Side-chain edits in a minibinder against UPF0102 protein J4N31_05215

The target was UPF0102 protein J4N31_05215 from a Chloroflexota bacterium.

Target sequence: MPSARSTLGTRGEALAAAHLEGLGMRIAARNYRSRYGEVDLVAHDGDTLVFVEVKTRRTSSYGTPEESVTPRKLDRLAKTAALYLQEHGLEQRPWRVDLLAIKLGKDGPSINHVRSIVERDPA

Starting binder: MENEFLQVFRDSLDLALARGDAEEVREVAADVRAVIRLGGEATPEERRSLLEYARSVEEEIERR

Predicted starting complex, target first:
Amino acid sequence: MPSARSTLGTRGEALAAAHLEGLGMRIAARNYRSRYGEVDLVAHDGDTLVFVEVKTRRTSSYGTPEESVTPRKLDRLAKTAALYLQEHGLEQRPWRVDLLAIKLGKDGPSINHVRSIVERDPA
Amino acid sequence: MENEFLQVFRDSLDLALARGDAEEVREVAADVRAVIRLGGEATPEERRSLLEYARSVEEEIERR
Repeated sequence: MPSARSTLGTRGEALAAAHLEGLGMRIAARNYRSRYGEVDLVAHDGDTLVFVEVKTRRTSSYGTPEESVTPRKLDRLAKTAALYLQEHGLEQRPWRVDLLAIKLGKDGPSINHVRSIVERDPA
Repeated sequence: MENEFLQVFRDSLDLALARGDAEEVREVAADVRAVIRLGGEATPEERRSLLEYARSVEEEIERR
């Protein structure tokens, strides 16, 4: 039986996708997997590829709403992004990794969008 | 694209209702209202349908 965390995460991803689309981005992929790890969402922001990590937490039990991305996770995200770009022939596009930290609770969700936690420009 | 994102909310409402979890129903309903407000590719009919469903589940759990 999937836990309540499993459904929480999928709701968080749905909210993240809607947030990105509201900013004018187009969702290209969900749950892209590689040998290095997974990326929750891939989106186009114009010519830029945006790889999105979604961290979802519940606030109904009182607690600090902070989520962080460890250096090891950042490295895995960057490697996974590179593979996505290679598979799709997009190595020459600018790209970045963003974090969406989402809190779910009785007063509605809050979204903290942290842009460019990893950034690469093919110089 | 299909509205896979919106189906998540229906499934979440169904599960919360089946468990009798009034707090979770209310939280998911708030998420529904937020996702509709944020936008995306849902049609007006899909939005209305999901909002109506969330409201009906909220009403049912409150009667228990």

All structures and binding outcomes here are computed predictions, and experiments might show otherwise.

The starting binder was the initial template, meaning the best design so far. The first step combined F9→M, L15→F and R26→K. Binder F9 lay against target R11 and A14, binder L15 grazed target T7, and binder R26 had no lasting contact. The edits yielded a binder predicted to grip less firmly, and the template was kept. No reliable pose emerged, so the loss could not be traced to any one edit.

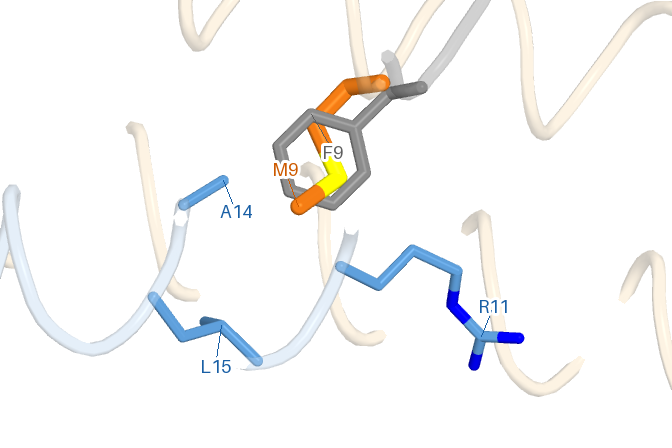
F9→M near target R11, A14 and L15, with the old side chain gray, the new one orange and target residues blue. The close-ups each come from a single predicted structure, whose polar contacts are dashed; the text follows the consensus of the predictions, so the two can differ.

The edit D31→E, in the binder's second helix, lengthened an acid that formed a salt bridge with target R11 and touched target L15. Carrying it, the binder was predicted to be stronger, and it became the template. E31 kept the bridge and packed against target R11, L15, L104 and P109. The extra methylene likely let one side chain serve both the charge and the nonpolar patch.

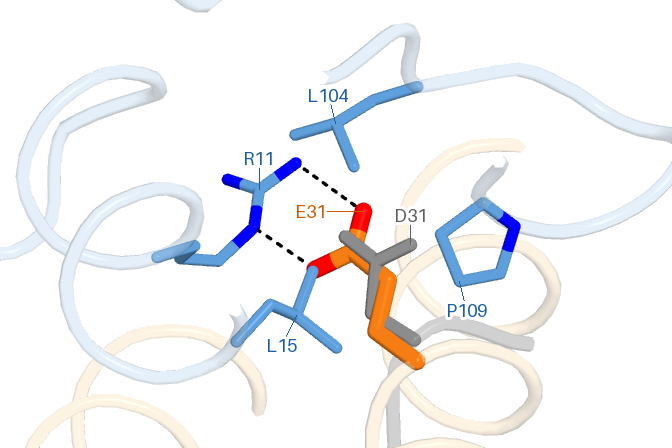
D31→E near target R11, L15, L104 and P109.

One turn along, A34→L replaced an alanine resting on target P109. Relative to the template, this design was predicted to bind better, and it was adopted. L34 reached target L15 and I111 as well as P109, apparently covering hydrophobic surface that a methyl group could not. Binder E27 also gained a hydrogen bond to the backbone of target K106.

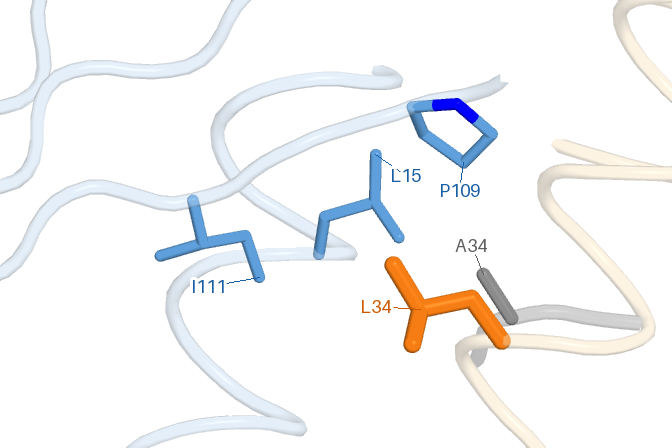
A34→L near target L15, P109 and I111.

I36→V shortened a second-helix residue with no regular target contact. Following the edit, the binder was expected to bind about as tightly as the template, which was retained. V36 also stayed clear of the target, presumably explaining the indifference.

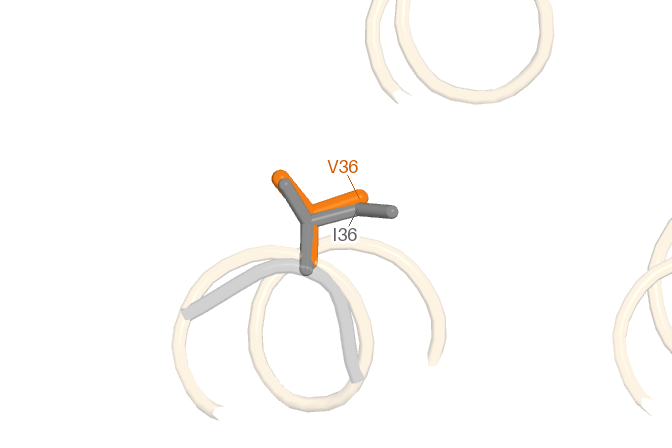
I36→V, with no target residue close enough to draw.

R19→E reversed a charge in the first helix, where the arginine had no persistent partner on the target. It yielded a binder modelled to grip more firmly, and was carried forward. E19 lay against target S3, as did binder L15, while binder V8 now touched target T7 and binder S12 hydrogen-bonded to it. An acid may have suited the target's arginine-bearing N-terminal region, letting it settle against the helix.

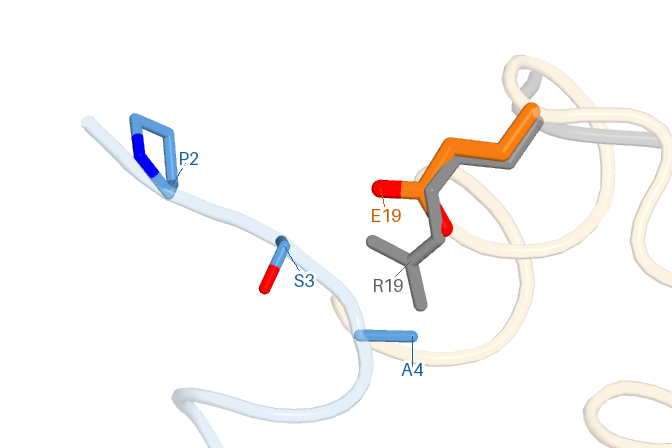
R19→E near target P2, S3 and A4.

The next step paired F5→L with L38→A. Binder F5 covered target A14, A17 and R30, and binder L38 sat on target A18 and H19. Carrying both edits, the binder was computed to be much weaker, and they were discarded. L5 kept the same partners, but A38 no longer reached target H19. Binder V8 left target T7, and the backbone of binder E41 lost a hydrogen bond to target E21. Reduced hydrophobic bulk was a plausible cause, although the two edits could not be separated.

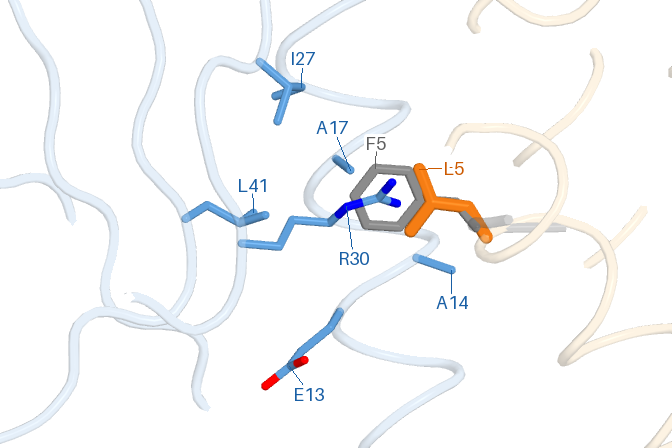
F5→L near target E13, A14, A17, I27, R30 and L41.

E41→H altered a binder loop residue that touched target E21 and bonded to it through the backbone, placing two acids close together. Relative to the template, the variant was predicted to bind about the same, and it was not adopted. H41 kept both contacts without the like charge, suggesting that the repulsion had cost little.

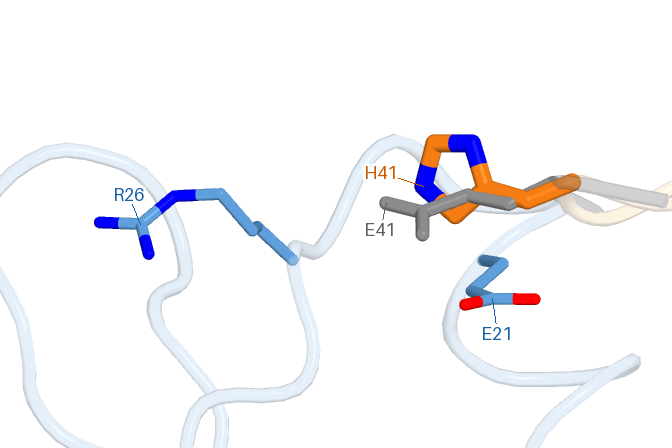
E41→H near target E21 and R26.

E4→M, S12→E and E24→M were then made together. Binder E4 brushed target R30, binder S12 hydrogen-bonded to target T7, and binder E24 touched target A4 while forming salt bridges with target R11 and R58. Following these edits, the binder was predicted to bind less tightly, so the template stood. E12 kept the hydrogen bond and met target R11, but M4 had no stable contact and M24 only skimmed target R58. Binder L15 came away from target A4, and binder V28 from target R11. Losing the bridges without new packing at position 24 may have contributed, but no edit was isolated.

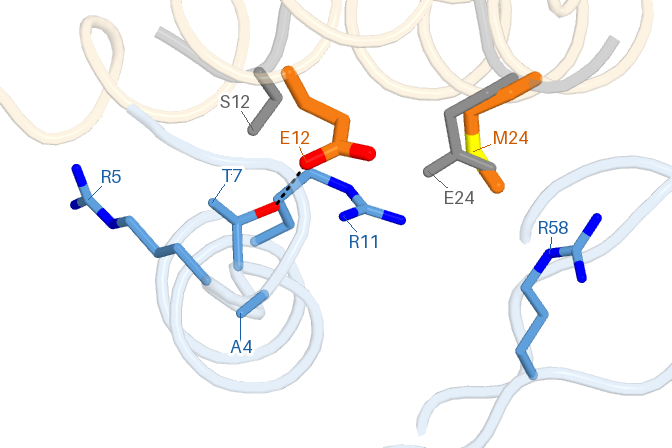
S12→E and E24→M near target A4, R5, T7, R11 and R58.

Another step combined F9→W, L15→V and E23→D. Binder F9 rested on target R11 and A14, binder L15 on target P2, S3 and A4, and binder E23 just reached target K106. The edits yielded a binder with a far weaker predicted grip, and were dropped. W9 added target L15 to its partners, but V15 and D23 lost touch with the target, and binder V28 left target R11. Valine may have been too short to support the target's N-terminus, though the tryptophan or aspartate could share the blame.

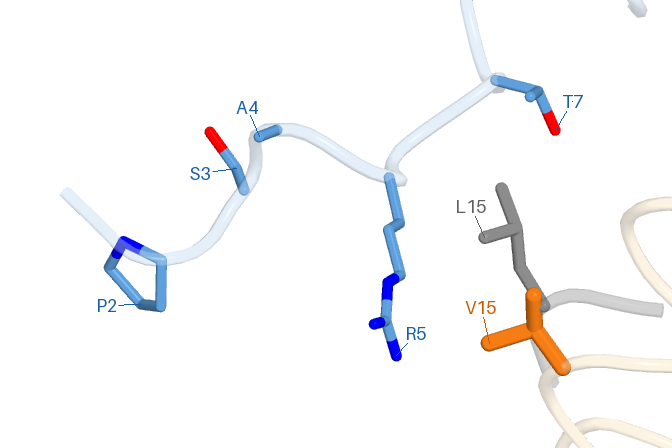
L15→V near target P2, S3, A4, R5 and T7.

E24→R put a base in place of the second-helix acid that touched target A4 and bridged target R11 and R58. Carrying this edit, the binder was expected to be far weaker, and the template remained. The complex could not be modelled reliably. Most likely, two attractions had turned into repulsions among arginines.

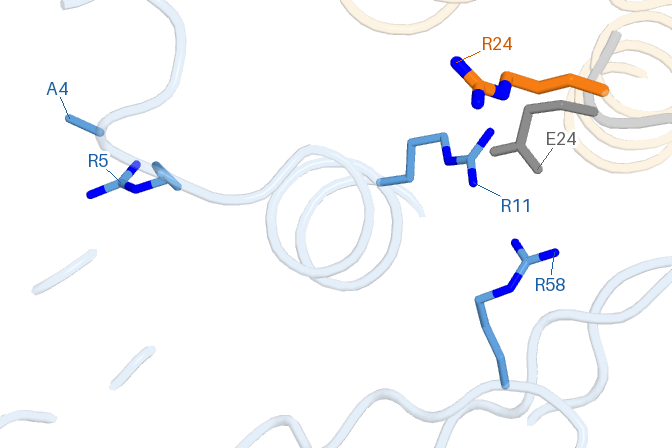
E24→R near target A4, R5, R11 and R58.

A16→V, E27→P and E31→K followed as one step. Binder A16 grazed target A4. Binder E27 bridged target R58, lay against target G105 and K106, and bonded to the latter's backbone, while binder E31 bridged target R11 and packed on the nonpolar patch nearby. Relative to the template, the variant was predicted to bind much worse, and it was set aside. It had no dependable pose. Proline could have disrupted the helix and lysine could have repelled target R11, but neither was tested alone.

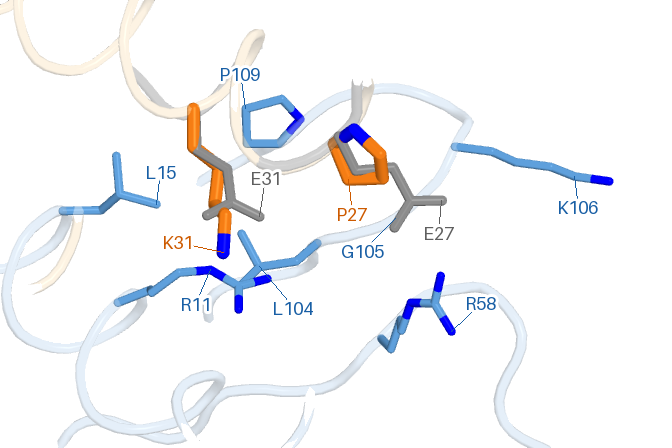
E31→K and E27→P, laid onto the template's pose, near target R11, L15, R58, L104, G105, K106 and P109.

E24→I and E41→A removed two binder acids, one touching target A4 and bridging target R11 and R58, the other adjoining target E21. Following the pair, the binder was expected to bind more tightly, and it became the template. I24 packed against target R5, and A41 kept its packing and backbone bond with target E21. Binder E23 gained a salt bridge to target R5 and binder V35 met target A18, although binder V8 left target T7. Engaging target R5 may have outweighed the lost bridges. The earlier neutral result with histidine at 41 pointed toward isoleucine as the cause, without proving it.

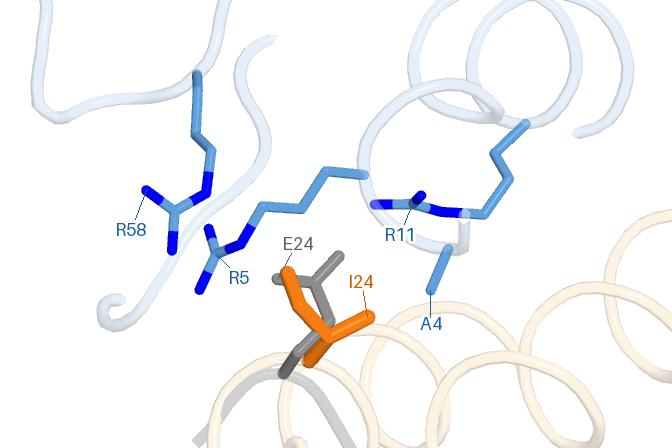
E24→I near target A4, R5, R11 and R58.

I36→V was tried on this template too, where the isoleucine still lay outside the interface. It yielded a binder computed to grip about as firmly, and was not kept. The valine again found no target partner.

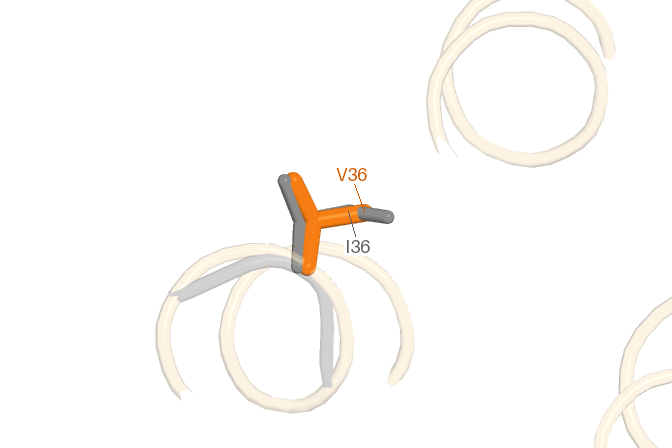
I36→V, with no target residue within drawing range.

E23→S removed a second-helix acid that now bridged target R5 and R58. Carrying it, the binder was about the same in predicted strength, and the template was unchanged. S23 made only glancing contact with target R5. The bridges were apparently dispensable, perhaps because water competes well for exposed charges.

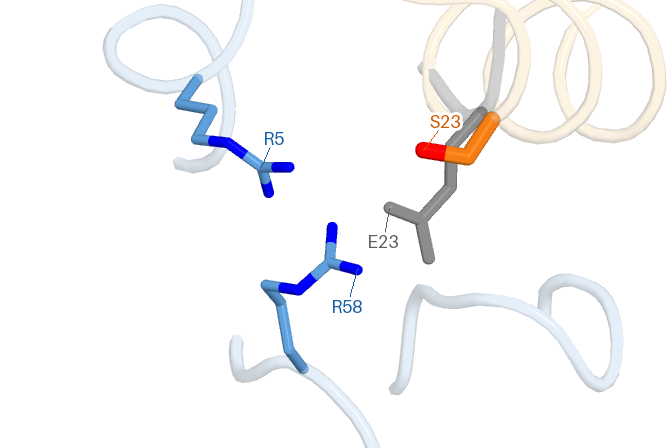
E23→S near target R5 and R58.

A41→K introduced a positive charge where the binder's loop touched and hydrogen-bonded to target E21. Relative to the template, this variant was modelled to bind about the same, and alanine was retained. K41 kept those contacts but formed no salt bridge, while binder F5 lost target I27 and binder V35 lost target A18. A bond made through the backbone would explain why the side chain mattered so little.

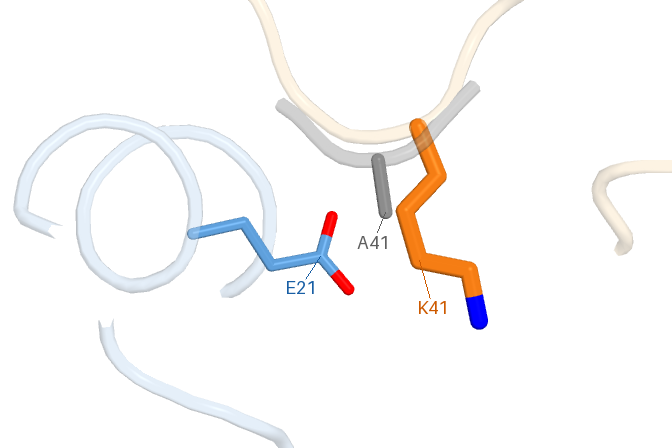
A41→K near target E21.

S12→T, R26→Y and A42→G came together. Binder S12 hydrogen-bonded to target T7, whereas binder R26 and A42 had no consistent target contact. Following these edits, the binder was predicted to bind more tightly, and all three were carried forward. T12 kept the bond and added packing against target A4 and R11. Y26 stayed off the target, G42 brushed target E21, and binder A41 reached target A18. Meanwhile binder E27 let go of target K106, and binder E31 no longer packed against target R11. Threonine's added methyl offered the most direct explanation, but credit could not be assigned.

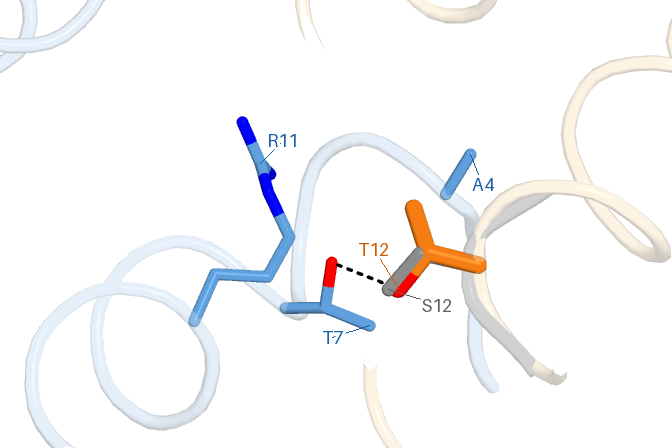
S12→T near target A4, T7 and R11.

I24→R replaced the binder isoleucine resting on target R5. The edit yielded a binder predicted to grip less firmly, and the template was kept. R24 sat near the like charges of target R11 and R58. Binder E31 regained its packing on target R11, but binder T12 lost target A4 and T7, and binder L15 lost target S3. Repulsion probably unsettled the target's N-terminal region, consistent with the earlier arginine here.

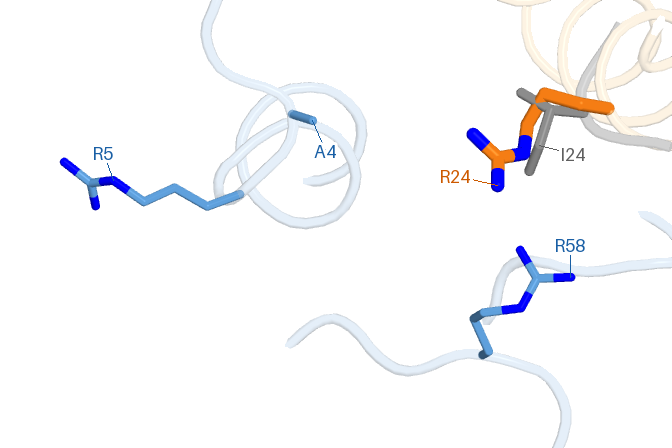
I24→R near target A4, R5 and R58.

The best design overall therefore carried S12→T, R19→E, E24→I, R26→Y, D31→E, A34→L, E41→A and A42→G. It had a confidently modelled interface and was predicted to bind far better than the starting binder.

Final binder: MENEFLQVFRDTLDLALAEGDAEIVYEVAAEVRLVIRLGGAGTPEERRSLLEYARSVEEEIERR

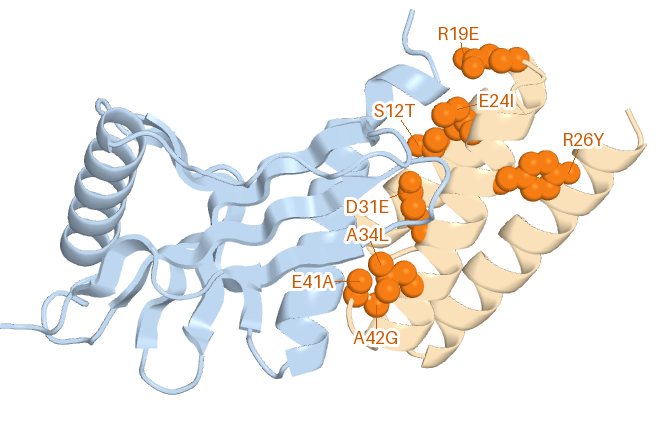
The whole final complex, with the target pale blue, the binder pale orange and side chains that differ from the start as orange spheres.

The predictions favored a binder that covered this target's nonpolar surface while offering acids to its arginines. The clearest evidence came from single edits: glutamate at binder position 31, reaching both target R11 and the patch at L15, L104 and P109; leucine at 34, against target L15, P109 and I111; and glutamate at 19, beside the target's N-terminus. Combined edits gave less certain support for keeping binder F5, F9 and L38 along the target helix from R11 to H19, binder L15 and T12 near target S3 to T7, and binder E27 opposite target R58.

Binder position 24 accepted an acid, or isoleucine packed against target R5, but arginine was disfavored both times. The predictions also cautioned, less cleanly, against shrinking the hydrophobic contacts, proline at 27 and lysine at 31. Binder position 41 tolerated varied side chains, and little changed with serine at 23 or valine at 36.